Engineer: What surface does this nanobody cover on its target, a DUF6970 domain-containing protein from Hymenobacter?

Target: MKRILYFLLAGAASSLVSACDEVDIAKNTPTCIRTQTEEFARSAACTTDNRTIGASVKEYRFQGQTVYVLDQGSCISDGSAQVISENCQRLGFLGGFAGNTIINGESFDKAEYQRTIWQK

Starting binder, numbered sequentially along the chain: EVQLVESGGGVVQPGGSLRLSCAASGFTFSSYDNYWYRQAAGIERELIASINEGGIIWYVDSVKGRFTISRDNSENTMYLQMNSLRAEDTGLYYCATFLYYKYTATIVWGQGTLVTVSS

Predicted starting complex, target first:
Amino acid sequence: MKRILYFLLAGAASSLVSACDEVDIAKNTPTCIRTQTEEFARSAACTTDNRTIGASVKEYRFQGQTVYVLDQGSCISDGSAQVISENCQRLGFLGGFAGNTIINGESFDKAEYQRTIWQK
Amino acid sequence: EVQLVESGGGVVQPGGSLRLSCAASGFTFSSYDNYWYRQAAGIERELIASINEGGIIWYVDSVKGRFTISRDNSENTMYLQMNSLRAEDTGLYYCATFLYYKYTATIVWGQGTLVTVSS
């Protein structure tokens, strides 16, 4: 019998996708960064589309250490991006109306992008 | 209610000195990142000095060696000591603080204090 499992499979796939509301985080991410990325992802509003850059977590090298930038995305005016160490200590905030680029006494323009940990 | 109030601006001749104050209420300066900005007529607001919660200080090159940022935690007040003032230092000076909670920050501005360096 041709029971259209298509809709059940699509529904089940949708249910599985919905029930598996997991945050897709890059491999070899420090445990505390993974935890904070999961929390950040649940509250992040901006989703990437053709007009919006979504929220993200990105890895950089800065001042001889690995740091992470939790960016709220372009849909939030005045948006700021938190910078934390690989041990999840807050180092400062980038952006806002002030356009701040100074983290821990140095311009973050010197930071070298490594990879994107998570992107909405 | 959180507030920042600047004072100490005025008219001074080139080579003179001024000390600006920024008093905070409703929050503690030493718990957050704190900034001095200035804005000359027709120019966008410029960050000139900062002191973070850990006491790390930064200056823009044009003021290094002439300006000193400091913080008196017992008075909940930040200062900008300005020496060897030049005509190009003329402008409206603002203090600002990034108040943050978890992953977001809001900036609080003072209303500004005017510094005029003229002969």

Analyst: It covers a helix bearing target E39 and F40, strands bearing L70, S80 and F93, and loops that include R90, A98, N100 and I102. All structures and binding outcomes here are computed, not measured.

Engineer: Say we engineer Y103F into the binder's CDR3. Gain, loss, or no real change in predicted binding?

Analyst: A predicted gain, so this becomes the incumbent, the design that the next trial builds on. Binder Y103 hydrogen-bonds to target E39 and rests against E39, F40 and L70. Phenylalanine keeps the packing without the bond, and binder I107 picks up target F97. The ring appears to matter more than its hydroxyl.

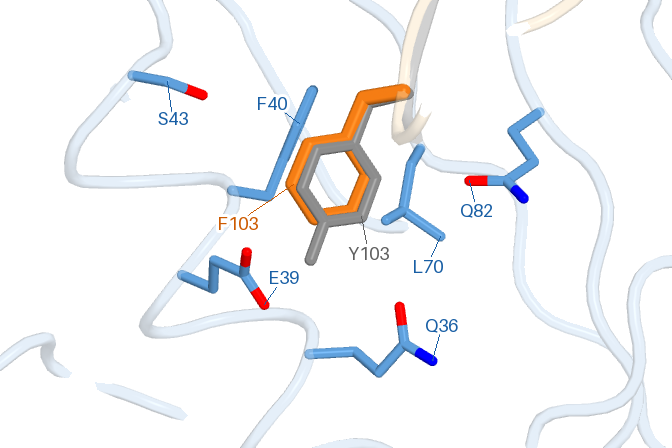
Y103F beside target E39, F40 and L70, with the old side chain gray, the new one orange and target residues blue. In every panel, a dashed line is a polar contact in that particular model; the text follows the consensus of the predictions, so the two can differ.

Engineer: If we swap in S50N, in CDR2, does the binder hold on any differently?

Analyst: Yes, it is predicted to hold on better, and S50N is carried forward. Serine and asparagine both only graze target I102, and binder I107 loses its contact with F97, so the contacts don't explain the gain.

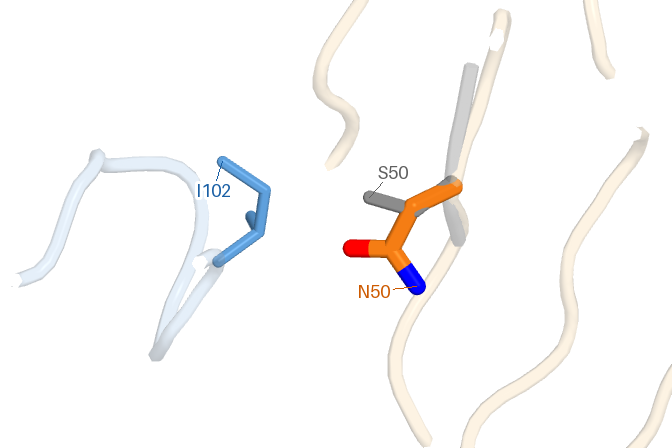
S50N beside target I102.

Engineer: Does Y35L in CDR1, together with W58Q in CDR2, show enhanced affinity over the incumbent?

Analyst: No, predicted affinity is greatly diminished. In the incumbent, binder Y35 lies against target N100, and binder W58 covers target I102 and G105. The variant cannot be placed reliably. Removing two broad aromatic faces plausibly costs packing, but this trial cannot divide the blame.

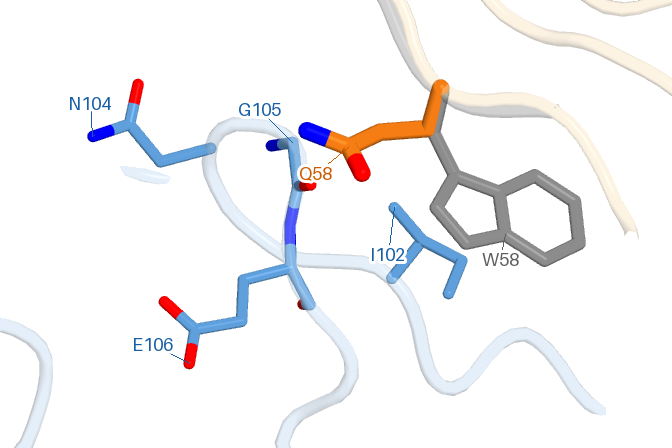
W58Q laid onto the earlier design's pose, near target I102, N104, G105 and E106.

Engineer: If we introduce F98Y in CDR3, should we expect the binder to improve?

Analyst: No, expect no meaningful change, and the incumbent stays. Binder F98 touches target F93, A98 and N100. Tyrosine keeps F93 and N100, gives up A98 and hydrogen-bonds to the backbone of target G95. The new bond may simply offset the lost packing.

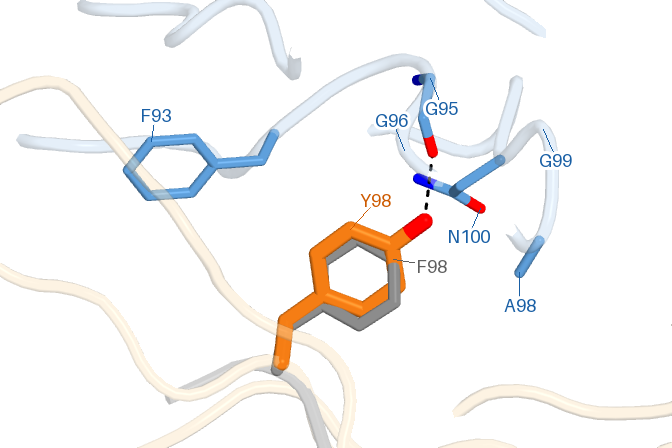
F98Y among target F93, G95, A98 and N100.

Engineer: True or false: with D33F in CDR1 and F98I in CDR3, the variant binds less tightly than the incumbent.

Analyst: True, it is predicted to bind less tightly, so neither is kept. Binder D33, salt-bridged to target R90 in the starting design, only brushes G92 and F93 in the incumbent. Phenylalanine spreads across target R90, L91, G92 and F93, while binder I98 retains only F93. Binder Y35 also loses target N100, and binder A105 loses its backbone hydrogen bond to target S80. Either substitution could be responsible.

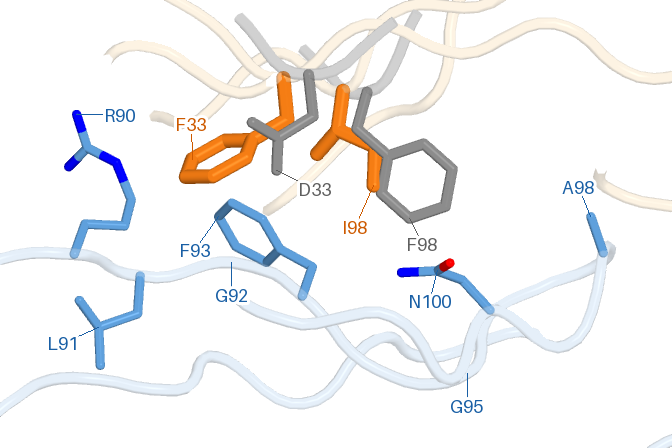
D33F and F98I with target R90, L91, G92, F93, A98 and N100.

Engineer: What would you expect from N52H in CDR2?

Analyst: Expect much weaker binding, so asparagine stays. Binder N52 hydrogen-bonds to target N104, and the histidine variant has no dependable bound arrangement. Histidine can form hydrogen bonds too, but its larger ring may not fit beside this loop.

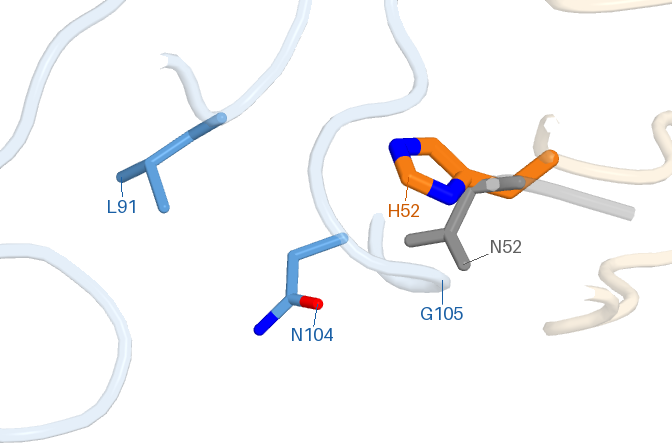
N52H near target L91, N104 and G105.

Engineer: Say we put F103M into CDR3. Gain, loss, or no real change?

Analyst: A large predicted loss, and the incumbent stands. Binder F103 sits against target E39, F40 and L70, whereas with methionine the complex is too uncertain to read contacts from. A flexible hydrophobic chain seems a poor replacement for a flat, rigid ring on this patch.

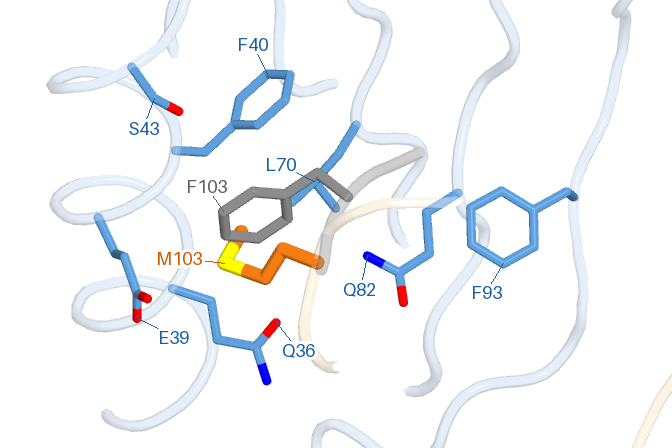
F103M with target E39, F40, L70 and their neighbors.

Engineer: If we swap in F98M and I107A, both in CDR3, does the hold on the target change?

Analyst: Yes, the modelled hold is better, and both join the incumbent. Binder M98 keeps target F93 but drops the ring's contacts with A98 and N100. Binder position 107 skims target A98 before and after, while framework W109 gains target F97. Slimmer side chains may let that tryptophan settle against the loop, though neither substitution can take the credit alone.

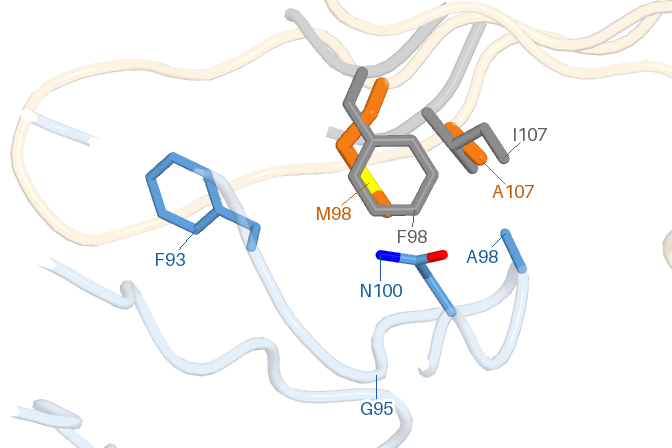
F98M and I107A near target F93, G95, A98 and N100.

Engineer: Does D33F on its own enhance affinity over this incumbent?

Analyst: No, predicted affinity is diminished, and aspartate stays. Once more, a light touch on target G92 and F93 becomes packing from R90 through F93. Once more, binder Y35 loses target N100 and binder A105 loses its bond to S80. D33F is therefore enough to cause those losses, perhaps because its bulk shifts the binder.

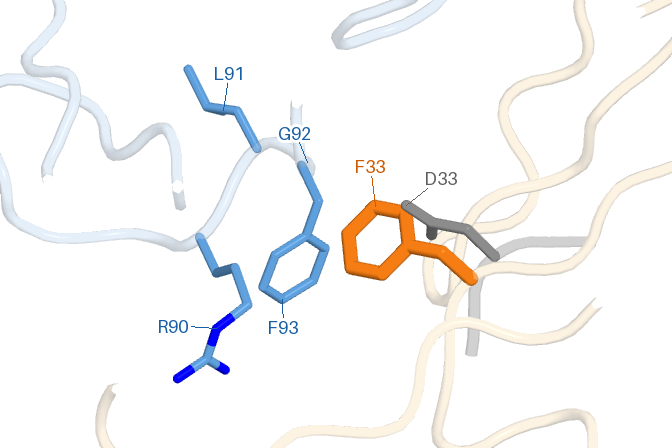
D33F beside target R90, L91, G92 and F93.

Engineer: If we introduce F103W and A105Y in CDR3, should we expect improvement?

Analyst: No, expect a steep decline, so the pair is dropped. Binder W103 keeps target E39, F40 and L70 and adds a backbone hydrogen bond to Q72, while binder D33 regains its salt bridge with R90. Binder Y105 presses on target S80, F93 and G96 but lacks alanine's backbone bond to S80. The added contacts may not make up for that bond, although the two substitutions aren't separated here.

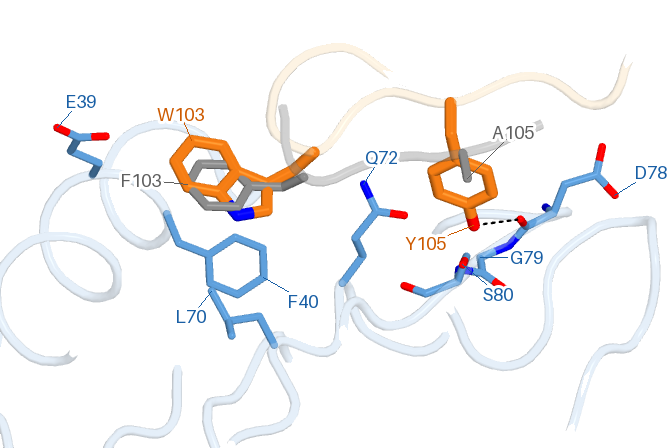
F103W and A105Y with target E39, F40, L70, Q72 and S80.

Engineer: True or false: A105V, in CDR3, binds less tightly than the incumbent.

Analyst: True, by prediction, and alanine is retained. Valine still touches target F93, but it leans on S80 instead of making the backbone hydrogen bond. Binder F103 gains a backbone bond to target Q72. Even a modestly larger side chain seems to keep the binder's backbone from bonding to S80.

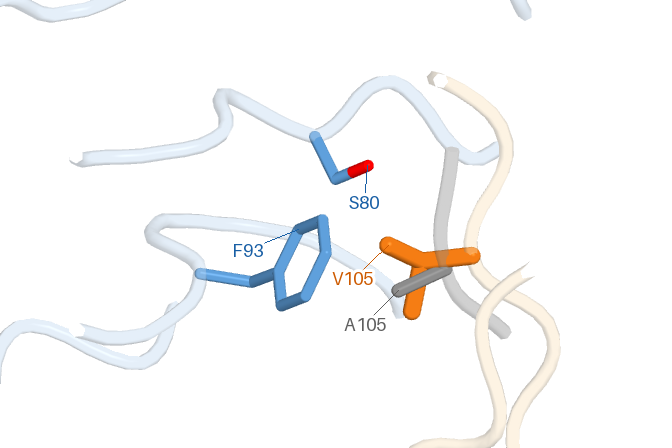
A105V beside target S80 and F93.

Engineer: What would you expect if Y100F were applied to CDR3?

Analyst: Expect roughly unchanged binding, with tyrosine staying in the incumbent. Both rings lie against target R90 and F93, and only tyrosine's hydrogen bond to R90 disappears. That suggests the packing does most of the work.

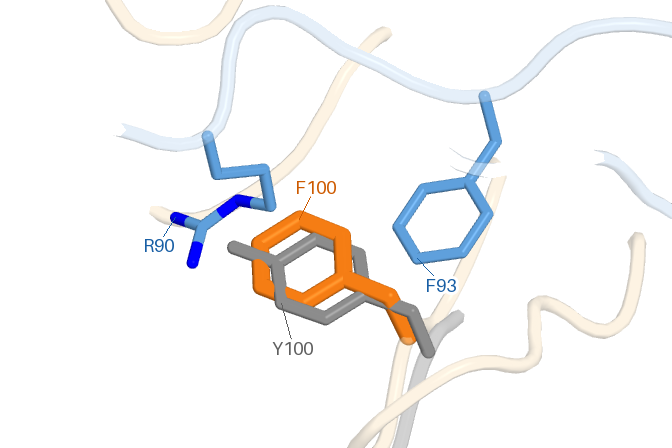
Y100F beside target R90 and F93.

Engineer: Say we combine I56H in CDR2 with A105Y in CDR3. Gain, loss, or no real change?

Analyst: A large computed loss, and neither is carried forward. In the incumbent, binder I56 rests on target N104, and binder A105 bonds to S80 and touches F93. The variant yields no trustworthy placement. Crowding at position 105 would fit the other trials there, but the histidine's share is unknown.

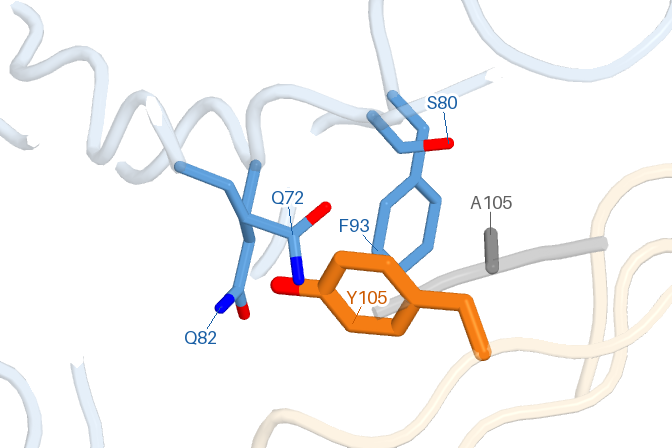
A105Y near target Q72, S80, Q82 and F93.

Engineer: If we swap in Y35F, in CDR1, does the binder hold on any differently?

Analyst: Yes, it is expected to hold on better, and this becomes the incumbent. Either ring contacts target N100. Binder M98 gains target A98, while binder I56 loses N104. The hydroxyl appears unnecessary, and removing it may let nearby side chains settle, though this exchange of contacts doesn't clearly explain the gain.

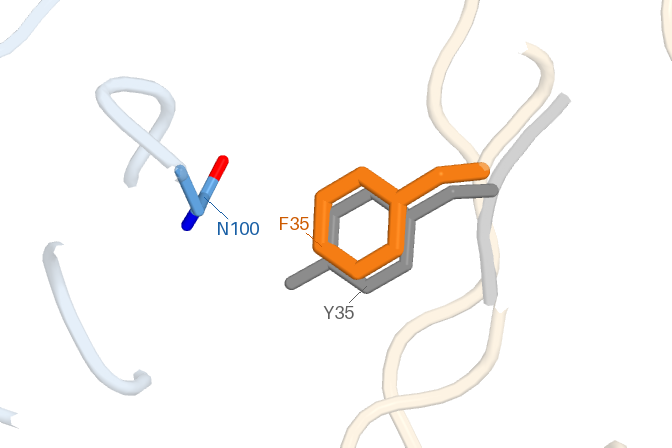
Y35F beside target N100.

Engineer: Does F35L, at that same position, show enhanced affinity over the incumbent?

Analyst: No, modelled affinity is diminished, so phenylalanine stays. Leucine still reaches target N100, and binder N50 and I56 gain packing against target I102 and N104, respectively. The contacts alone don't account for the decline, but a flat ring may suit the planar amide of N100 better than a branched chain does.

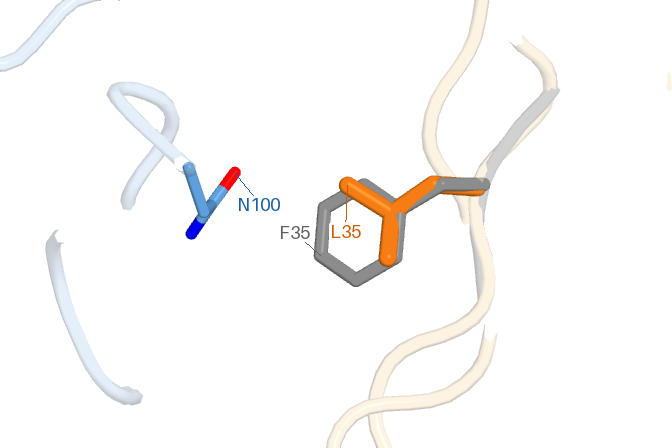
F35L beside target N100.

Engineer: If we introduce N52F in CDR2, should we expect the binder to improve?

Analyst: No, expect a sharp decline, leaving the incumbent in place. Binder N52 now makes only glancing contact with target N104, yet with phenylalanine no convincing complex emerges. Taken with N52H, this points to limited room for a ring, more than to the loss of a particular hydrogen bond.

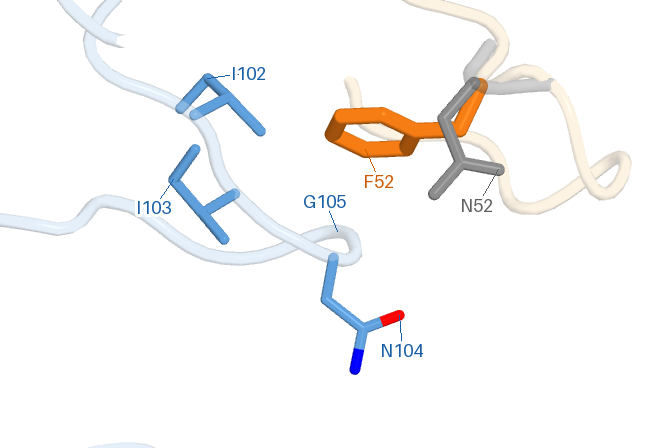
N52F near target I102, I103, N104 and G105.

Engineer: True or false: E53D, in CDR2, binds less tightly than the incumbent.

Analyst: False, predicted binding is roughly equal, and glutamate is kept. Both acids form a salt bridge with target R90, and in the variant binder I56 regains target N104. The long, flexible arginine can probably accommodate either reach.

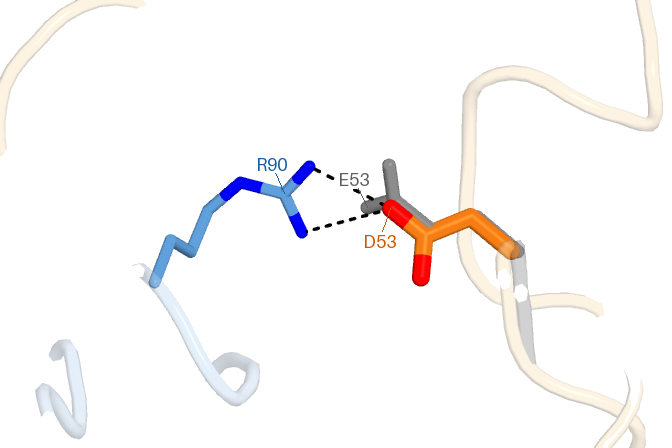
E53D beside target R90.

Engineer: Which design ranks best overall?

Analyst: The one carrying Y35F, S50N, F98M, Y103F and I107A. Its predicted binding is far better than the starting design's, and its interface is modelled with confidence.

Its sequence is: EVQLVESGGGVVQPGGSLRLSCAASGFTFSSYDNFWYRQAAGIERELIANINEGGIIWYVDSVKGRFTISRDNSENTMYLQMNSLRAEDTGLYYCATMLYYKFTATAVWGQGTLVTVSS

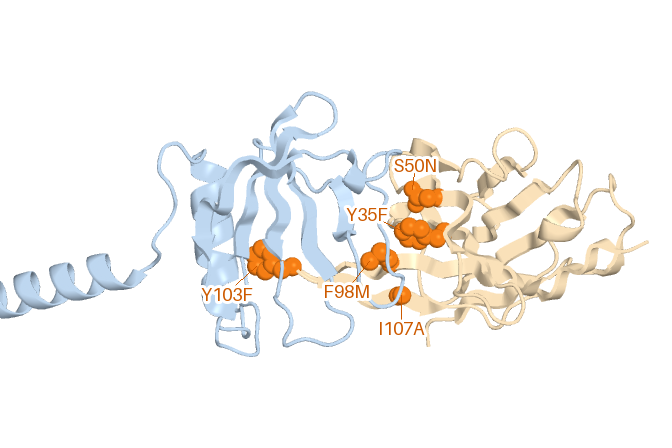
The whole final complex, with the target pale blue, the binder pale orange and side chains that differ from the start as orange spheres.

Engineer: So what does this target want from a binder?

Analyst: The predictions favor aromatic packing across much of the site. Phenylalanine is the best residue tried at binder position 103, against target E39, F40 and L70, and at position 35, against target N100. At binder position 100, tyrosine or phenylalanine serves against target R90 and F93. Binder W58 covers target I102 and G105, while framework Y37 and W109 meet target A98, with Y37 bonding to its backbone and W109 also reaching F97. None of those three is varied alone.

Among the rings, the favored side chains are slimmer. Binder M98, which ends up against target F93, A98 and N100, does well paired with A107. Alanine at 105 preserves the backbone bond to target S80, asparagine is preferred at 50 and 52, and either acid at 53 pairs with target R90.

The predictions disfavor rings at binder position 52, phenylalanine at 33, larger side chains at 105, and trading the rings at 35 and 103 for leucine and methionine. Extra contacts alone are a poor guide, since every variant seen to add them while giving up the S80 bond ranks lower.